# Shaping a nanobody against a DUF4440 protein

The starting design is a 114-residue nanobody, modelled with its CDR2 loop against a largely hydrophobic surface of the target, a DUF4440 domain-containing protein from Bacteroidota. Every structure and binding outcome here is computed, and none is measured.

Target: MSSIILNEQKILDIENQLREAMQKSDVGILDQLLHDDLLFVLSDGEVITKEMDLETHRSGNLVLEEITSSIDSVKQIGENVVVTLSSKIKGKMLEQNFEGNFRYLRVWKMFDGQLKVIAGSCVAI

Starting design: QVQLQESGGGLVQAGGSLRLSCAASGSTGYIAIAGWYRQAPGKQREFVAISFMYMTVYAGSVKGRFTISRDNAKNTVYLQMNSLEPEDTAVYYCNVVIRSQEYWGQGTQVTVSA

Computed backbone of the complex, before any changes:
């Protein structure tokens, strides 16, 4: 079983699970969906790790009030799935209201029947 | 024990630029959230910019002119301020979160002359 064909619905479902976990700051689900060695590049060029992401959610300093996402493309490359999507995000950080529009790229990889994010980036649009 | 040291403030003519720096010392963690606030004489402190995760948020009055950035290897936060206006005159305060703990700098004065 060196190659598994993923249907579009399964990718939509896993992206929705990630979105909901981010919105609820569900560190348990985020921990399941993010690979331990994940690297993510921010729009300012900063590289963050899984633990840095989890700590932000764990702290309670970030509240994501609305996340509206639309998948732009999905491409399966072996055991990897590359997703691009657009999101409108509203929330609060340290009591300051924010909102923005972003284009994300995420790479999902299959590990023992579970998809995990291994890499990504975002830019403001 | 984390301590923040701001620098880069000063006097500048309108239209000019300044770059503020905020160095964190004594930390064993990364800066998870970085921010800048400012307070002009006789006014309440106001939000300027916040950088966290994959998002950066600016106050409307500075969007397009100011850029927040950070260098986690140096535990330093920056604010590049371009096209400065007299209305930008204020004490600027650095604010960071490291390992779920919030820290504030003592402030650095920025004065923009007409």
């Amino acid at each position: 079983m060196s190659s598994i064909i993923l249907n579009e619905q399964k990718i939509l479902d896993i992206e929705n699970q990630l979105r909901e976990a981010m919105q609820k700051s569900d560190v348990g689900i985020l921990d399941q969906l993010l690979h331990d060695d994940l690297l993510f590049v921010l729009s300012d060029g900063e590289v963050i790790t899984k633990e840095m992401d989890l700590e932000t959610h764990r702290s309670g300093n970030l509240v994501l009030e609305e996340i509206t996402s639309s998948i732009d493309s999905v491409k399966q490359i072996g055991e990897n799935v590359v997703v691009t999507l657009s999101s409108k995000i509203k929330g609060k950080m340290l009591e300051q209201n924010f909102e923005g529009n972003f284009r994300y790229l995420r790479v999902w990889k299959m590990f023992d029947g579970q998809l995990k994010v291994i890499a990504g980036s975002c830019v403001a649009i | 024990q984390v301590q923040l040291q701001e620098s880069g403030g000063g006097l500048v003519q309108a239209g000019g630029s300044l770059r503020l720096s905020c160095a964190a010392s004594g930390s064993t963690g990364y800066i998870a959230i970085a921010g800048w606030y400012r307070q002009a004489p006789g006014k309440q402190r106001e939000f300027v910019a916040i950088s966290f995760m994959y998002m950066t948020v600016y106050a409307g009055s500075v969007k397009g002119r100011f850029t927040i950035s950070r260098d986690n290897a140096k535990n330093t936060v920056y604010l590049q301020m371009n096209s400065l206006e007299p209305e930008d005159t204020a004490v600027y305060y650095c604010n960071v979160v490291i390992r779920s703990q919030e820290y504030w700098g003592q402030g650095t004065q920025v004065t923009v002359s007409a």

Numbering runs sequentially along each chain, without an antibody scheme. In CDR2, binder F52, M55 and V57 gather around target F98, while binder Y54 reaches target L42, Y104 and C122. CDR1 rests on target M52 and M93. Binder S100 in CDR3 and N72 in the framework hydrogen-bond to target E55 and E46, respectively.

Each candidate makes replacements in the working design, the best binder so far, and is compared with it.

## 1. E102→Q

Q: Is the E102→Q variant a weaker or stronger partner for the target?

A: Apparently neither, by prediction. Both side chains only graze target L94, so this CDR3 charge seems unimportant. Binder N72 loses its hydrogen bond to target E46 without evident cost. The working design stays.

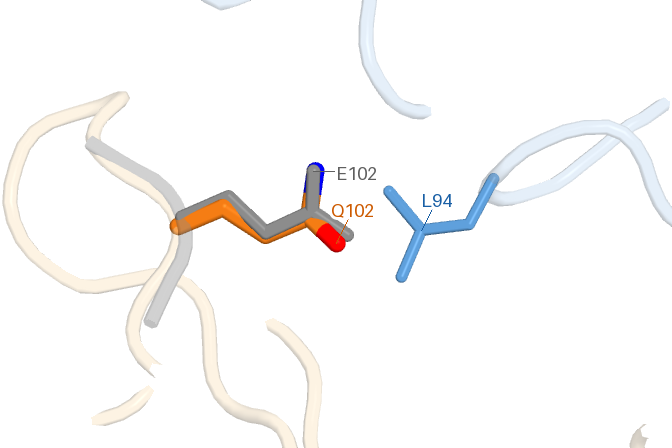
E102→Q beside target L94, with the old side chain gray, the new one orange and target residues blue. In every panel, a dashed line is a polar contact in that particular model; the text follows the consensus of the predictions, so the two can differ.

## 2. Y30→M/I50→T/F52→L

Q: Is Y30→M/I50→T/F52→L a stronger binder?

A: No, it is predicted to be weaker, and no reliable pose emerges. The original side chains cover target M52, L62, M93, Q96 and F98. Shrinking them together plausibly sacrifices hydrophobic packing.

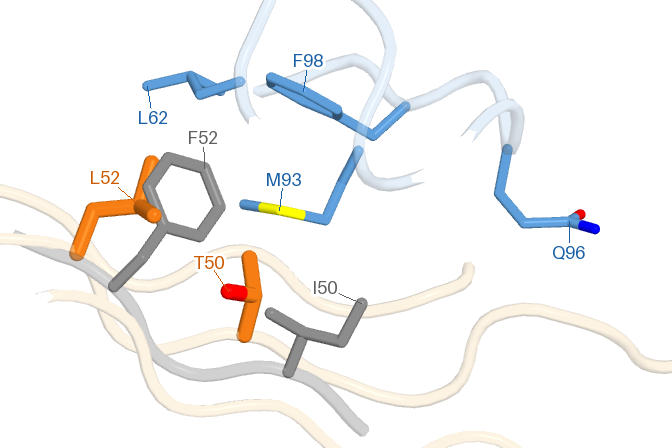
F52→L and I50→T near target L62, M93, Q96 and F98.

## 3. F52→K/M53→F/Y54→M

Q: Does F52→K/M53→F/Y54→M gain affinity?

A: No, predicted affinity falls, and the placement is uncertain. Lysine would bring a charge among target L62, M93 and F98, but the two neighboring CDR2 replacements may share the blame.

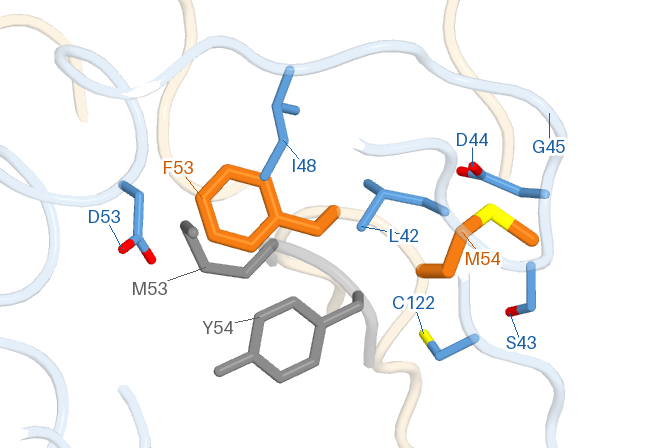
Y54→M and M53→F, overlaid on the earlier pose, near target L42, D44, I48 and C122.

## 4. I50→T/S100→Y/E102→V

Q: After I50→T/S100→Y/E102→V, does binding go down?

A: Yes, in the model, which finds no dependable pose. Binder S100 hydrogen-bonds to target E55, and tyrosine may be too long to do likewise. Threonine also offers target M93 less nonpolar surface than isoleucine.

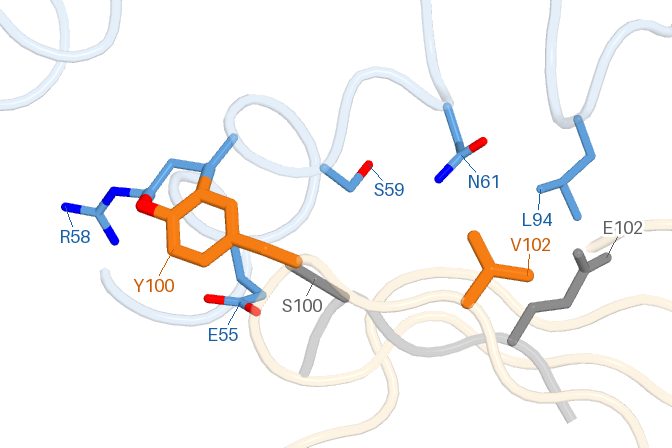
S100→Y and E102→V near target E55, S59 and L94.

## 5. I50→M/V97→L/R99→P

Q: What does I50→M/V97→L/R99→P do to the interaction?

A: Nothing notable; the predicted interaction holds. Binder M50 keeps target M93 and Q96 and adds L94. In CDR3, leucine still meets target L94, and proline sits closer against target E55. These nonpolar replacements seem tolerated, but are not adopted.

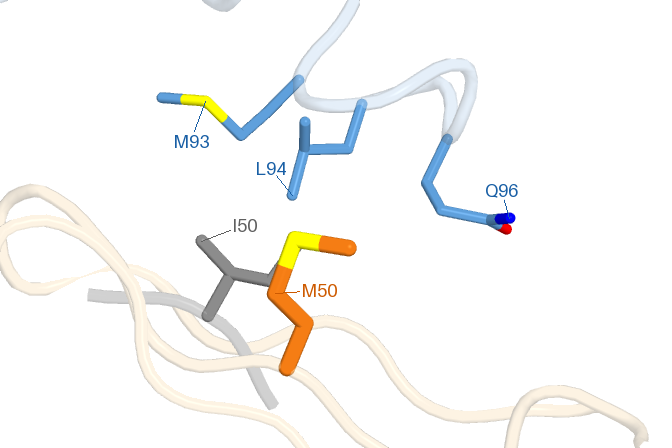
I50→M beside target M93, L94 and Q96.

## 6. Y30→T/I33→T/Y54→F

Q: What is the impact of Y30→T/I33→T/Y54→F on binding strength?

A: Predicted strength decreases, and the pose is unresolved. Small, polar threonines may cover target M52 and M93 poorly. The cost of removing the binder's Y54 hydroxyl cannot be separated out.

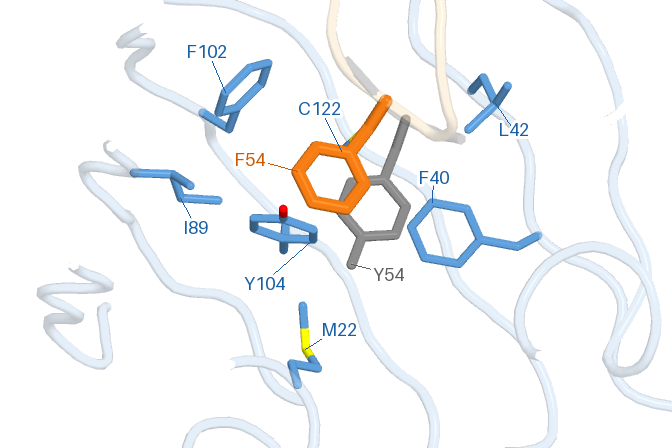
Y54→F among target M22, F40, L42, Y104 and C122.

## 7. M53→G/V57→I/E102→Q

Q: Does M53→G/V57→I/E102→Q make a weaker or stronger partner?

A: Much stronger, the prediction says. Binder M53 lay against target I48, D53 and T56; glycine instead makes backbone-to-backbone hydrogen bonds with target S43 and D44. Losing the side chain may let the loops approach. Binder I57 keeps target F98, binder I50 gains target L94, and binder Q102 stays peripheral. This becomes the working design.

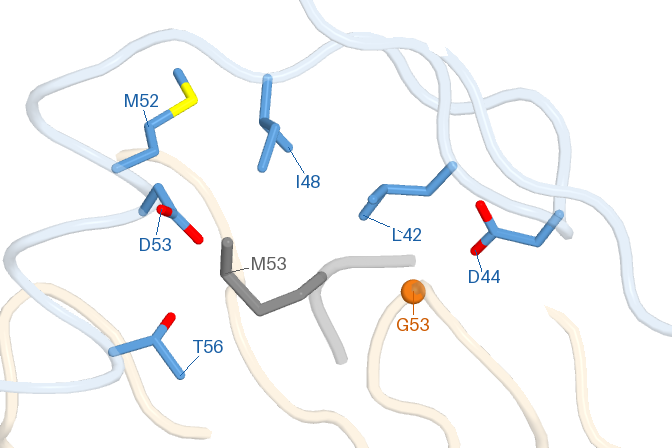
M53→G near target D44, I48, D53 and T56.

## 8. Y30→H/G53→S/V97→S

Q: Does Y30→H/G53→S/V97→S bind more strongly?

A: No, it is expected to be far weaker. Serine at binder position 53 loses the backbone bonds to target S43 and D44. Histidine keeps target M52 but loses I48, and binder S97 no longer covers target L94.

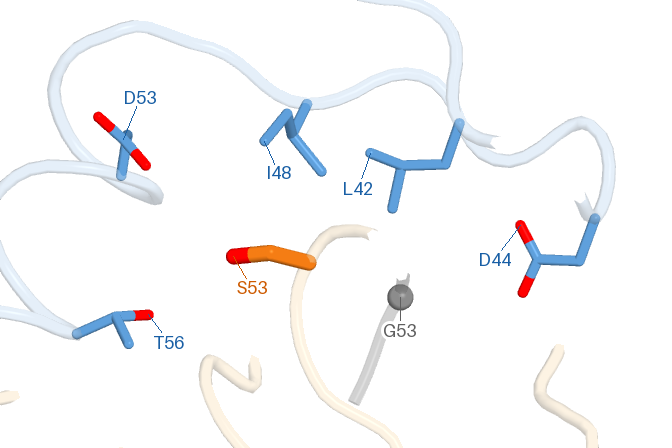
G53→S near target L42, D44, I48 and D53.

## 9. I57→V

Q: Is I57→V a gain-of-affinity replacement?

A: No, it reduces predicted affinity. Valine still meets target F98, but binder I50 loses target L94. This reversal suggests that isoleucine's extra carbon contributes to candidate 7's gain.

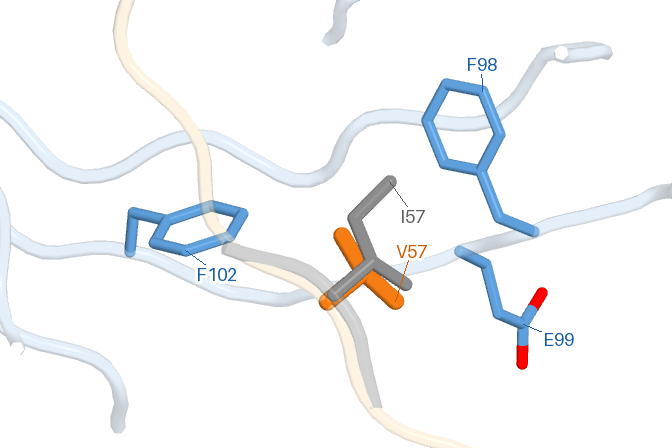
I57→V near target F98, E99 and F102, with the old binder overlaid on the new pose.

## 10. G53→S

Q: With G53→S alone, does binding drop?

A: Yes, predicted binding drops sharply. Serine hydrogen-bonds to target D53, but the backbone bonds to target S43 and D44 vanish, the pose shifts, and binder Y54 leaves target L42. Even a small side chain seems to disrupt this close approach.

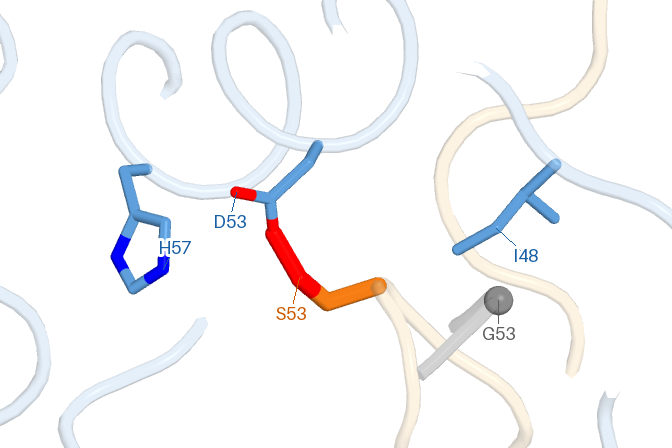
G53→S near target I48, D53 and H57, with the old binder overlaid on the new pose.

## 11. R99→Y

Q: How does R99→Y affect the interaction?

A: It loosens the modelled interaction. Both residues merely brush target E55, and binder I57 even gains target Q96, so the contacts do not explain the loss.

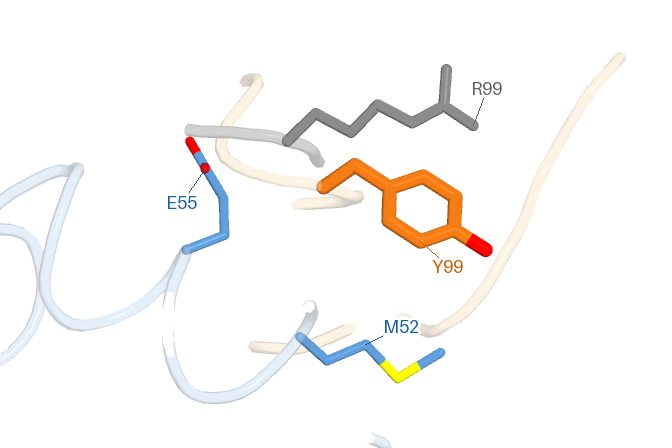
R99→Y near target M52 and E55.

## 12. Y30→A/R99→N/S100→R

Q: What happens to binding strength with Y30→A/R99→N/S100→R?

A: Computed strength decreases greatly, with no trustworthy pose. Alanine removes the ring lying on target I48 and M52. Arginine could complement target E55 in charge, but may not fit where serine does.

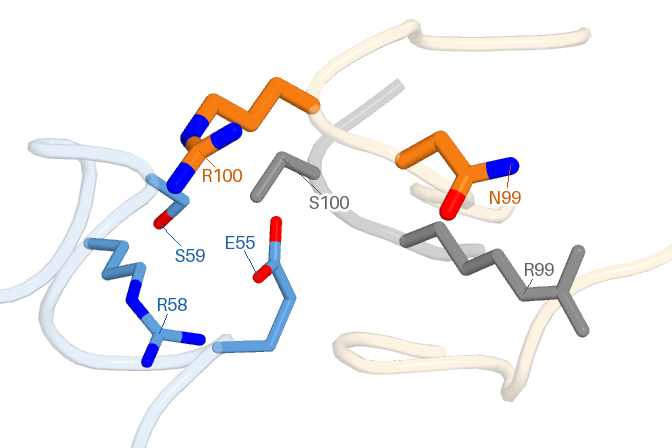
S100→R and R99→N near target E55, R58 and S59.

## 13. I57→N

Q: Is the I57→N variant a weaker or stronger partner?

A: Far weaker, by prediction. Asparagine stays on target F98 and hydrogen-bonds to the backbone of target N97, yet the pose moves and binder Y54 loses target Y104. The new bond apparently cannot replace isoleucine's hydrophobic fit.

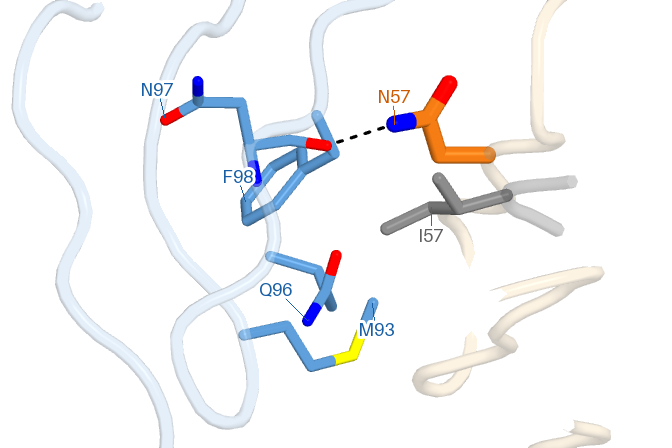
I57→N near target Q96, N97 and F98.

## 14. V97→A

Q: Is V97→A a stronger binder?

A: Yes, it is predicted to be stronger. This CDR3 position gives up its packing on target L94 and only skims target N61, so the contacts offer no clear reason. Alanine is carried into the working design.

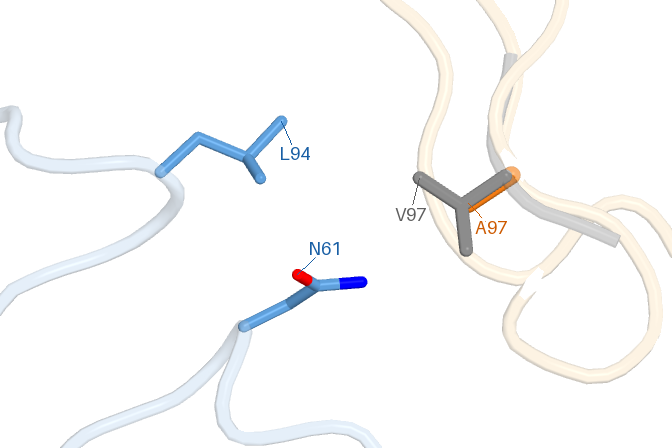
V97→A near target N61 and L94.

## 15. I31→P/Y54→L/N95→L

Q: Does I31→P/Y54→L/N95→L improve affinity?

A: No, computed affinity declines. Proline gains target I48 and M52, but binder L54 rests on target S43 and D44, away from tyrosine's hydrophobic partners and without its backbone hydrogen bond. Binder F52 loses target F98, and binder R70 its salt bridge to target D44. Binder position 95 remains marginal.

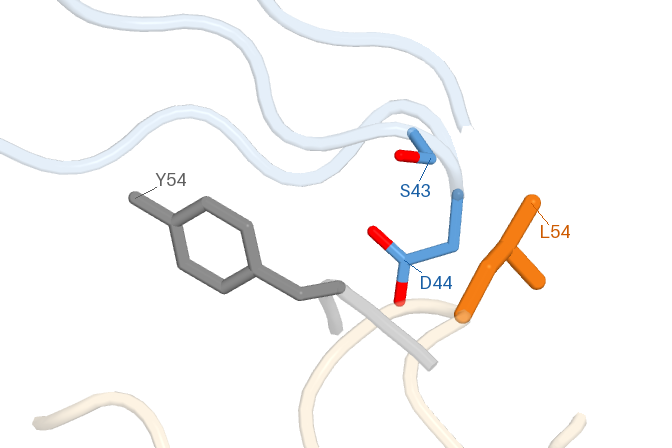
Y54→L near target S43 and D44, with the old binder overlaid on the new pose.

## 16. R99→T

Q: Does binding go down after R99→T?

A: No, predicted binding stays about level, although binder Y54 loses its backbone bond to target S43. Threonine, like arginine, hardly reaches target E55, suggesting the positive charge is dispensable. The working design keeps arginine.

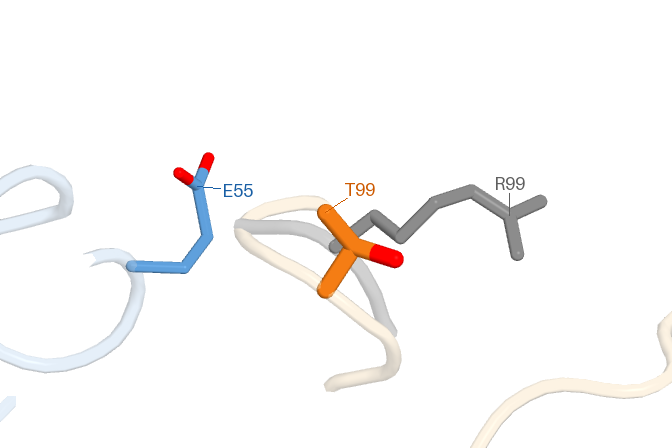
R99→T beside target E55.

## 17. I33→Y/F52→R/R99→Q

Q: What does I33→Y/F52→R/R99→Q do to the interaction?

A: It greatly loosens the predicted interaction, leaving no credible pose. Arginine would put a charge against target M93 and F98, as lysine would in candidate 3. Tyrosine may also crowd target N61 and L94.

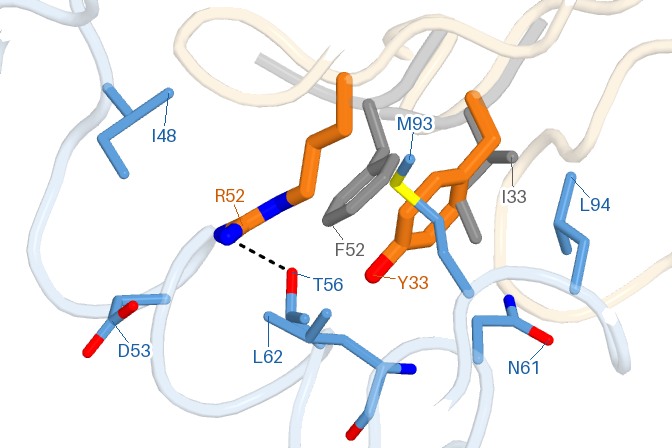
F52→R and I33→Y near target N61, L62, M93 and L94.

## 18. G53→M/M55→Q/I57→V

Q: How does binding strength respond to G53→M/M55→Q/I57→V?

A: Expected strength falls steeply, and no convincing placement appears. Two replacements undo changes from candidate 7, including the glycine that bonds to the target's backbone. The third sets a polar amide against target F98 and F102.

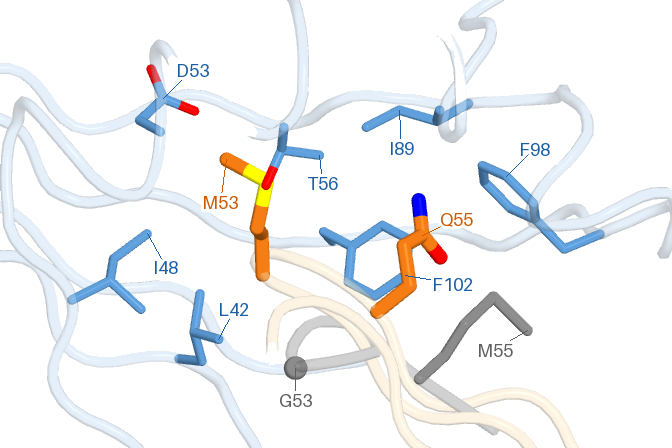
M55→Q and G53→M near target I48, D53, F98 and F102.

## 19. Y54→L/T56→P/N95→L

Q: Is Y54→L/T56→P/N95→L a weaker or stronger partner?

A: Far stronger, the model indicates. Binder L54 keeps the backbone bond to target S43 and contact with F102, trading target L42, Y104 and C122 for F98. Binder I50, I57 and R70 gain target M93, Q96 and E46, respectively. Binder P56 makes no lasting contact, and L95 only grazes target L94.

Candidate 15 differs only in having its proline at position 31 instead of 56. That placement therefore matters, perhaps because P56 stiffens CDR2 in a shape that seats leucine. All three replacements are kept.

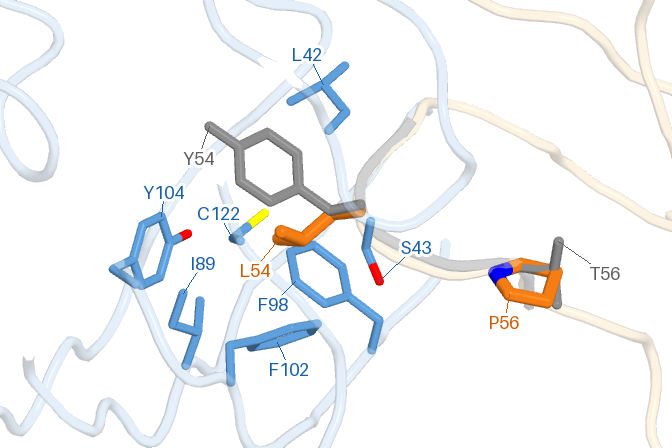
Y54→L and T56→P near target L42, S43, F98, F102 and Y104.

## What the target wants

Candidate 19 is the overall best, with a confidently modelled interface and far stronger predicted binding than the start. It carries M53→G/Y54→L/T56→P/V57→I/N95→L/V97→A/E102→Q.

Final design: QVQLQESGGGLVQAGGSLRLSCAASGSTGYIAIAGWYRQAPGKQREFVAISFGLMPIYAGSVKGRFTISRDNAKNTVYLQMNSLEPEDTAVYYCLVAIRSQQYWGQGTQVTVSA

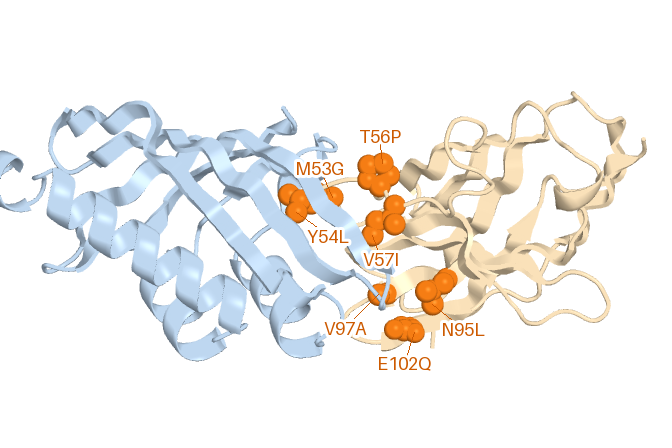
The final complex, with the target pale blue, the binder pale orange and side chains that differ from the start as orange spheres.

The predictions favor a CDR2 that pairs its backbone with target S43 and D44, with glycine at binder position 53. They favor hydrophobic side chains over target M93, L94, F98 and F102, supplied by binder I33, I50, F52, M55 and I57, and by L54 when accompanied by P56. Alanine is preferred to valine at binder position 97.

Around this core, binder Y30 covers target I48 and M52, binder R70 and N72 make polar contacts with target E46, and binder S100 hydrogen-bonds to target E55. None of these is tested alone.

The clearest things to avoid are a side chain at binder position 53, a smaller or polar one at 57, and tyrosine at 99. Charge at binder position 52 and bulk at 100 also look unfavorable, though that evidence comes only from combined replacements.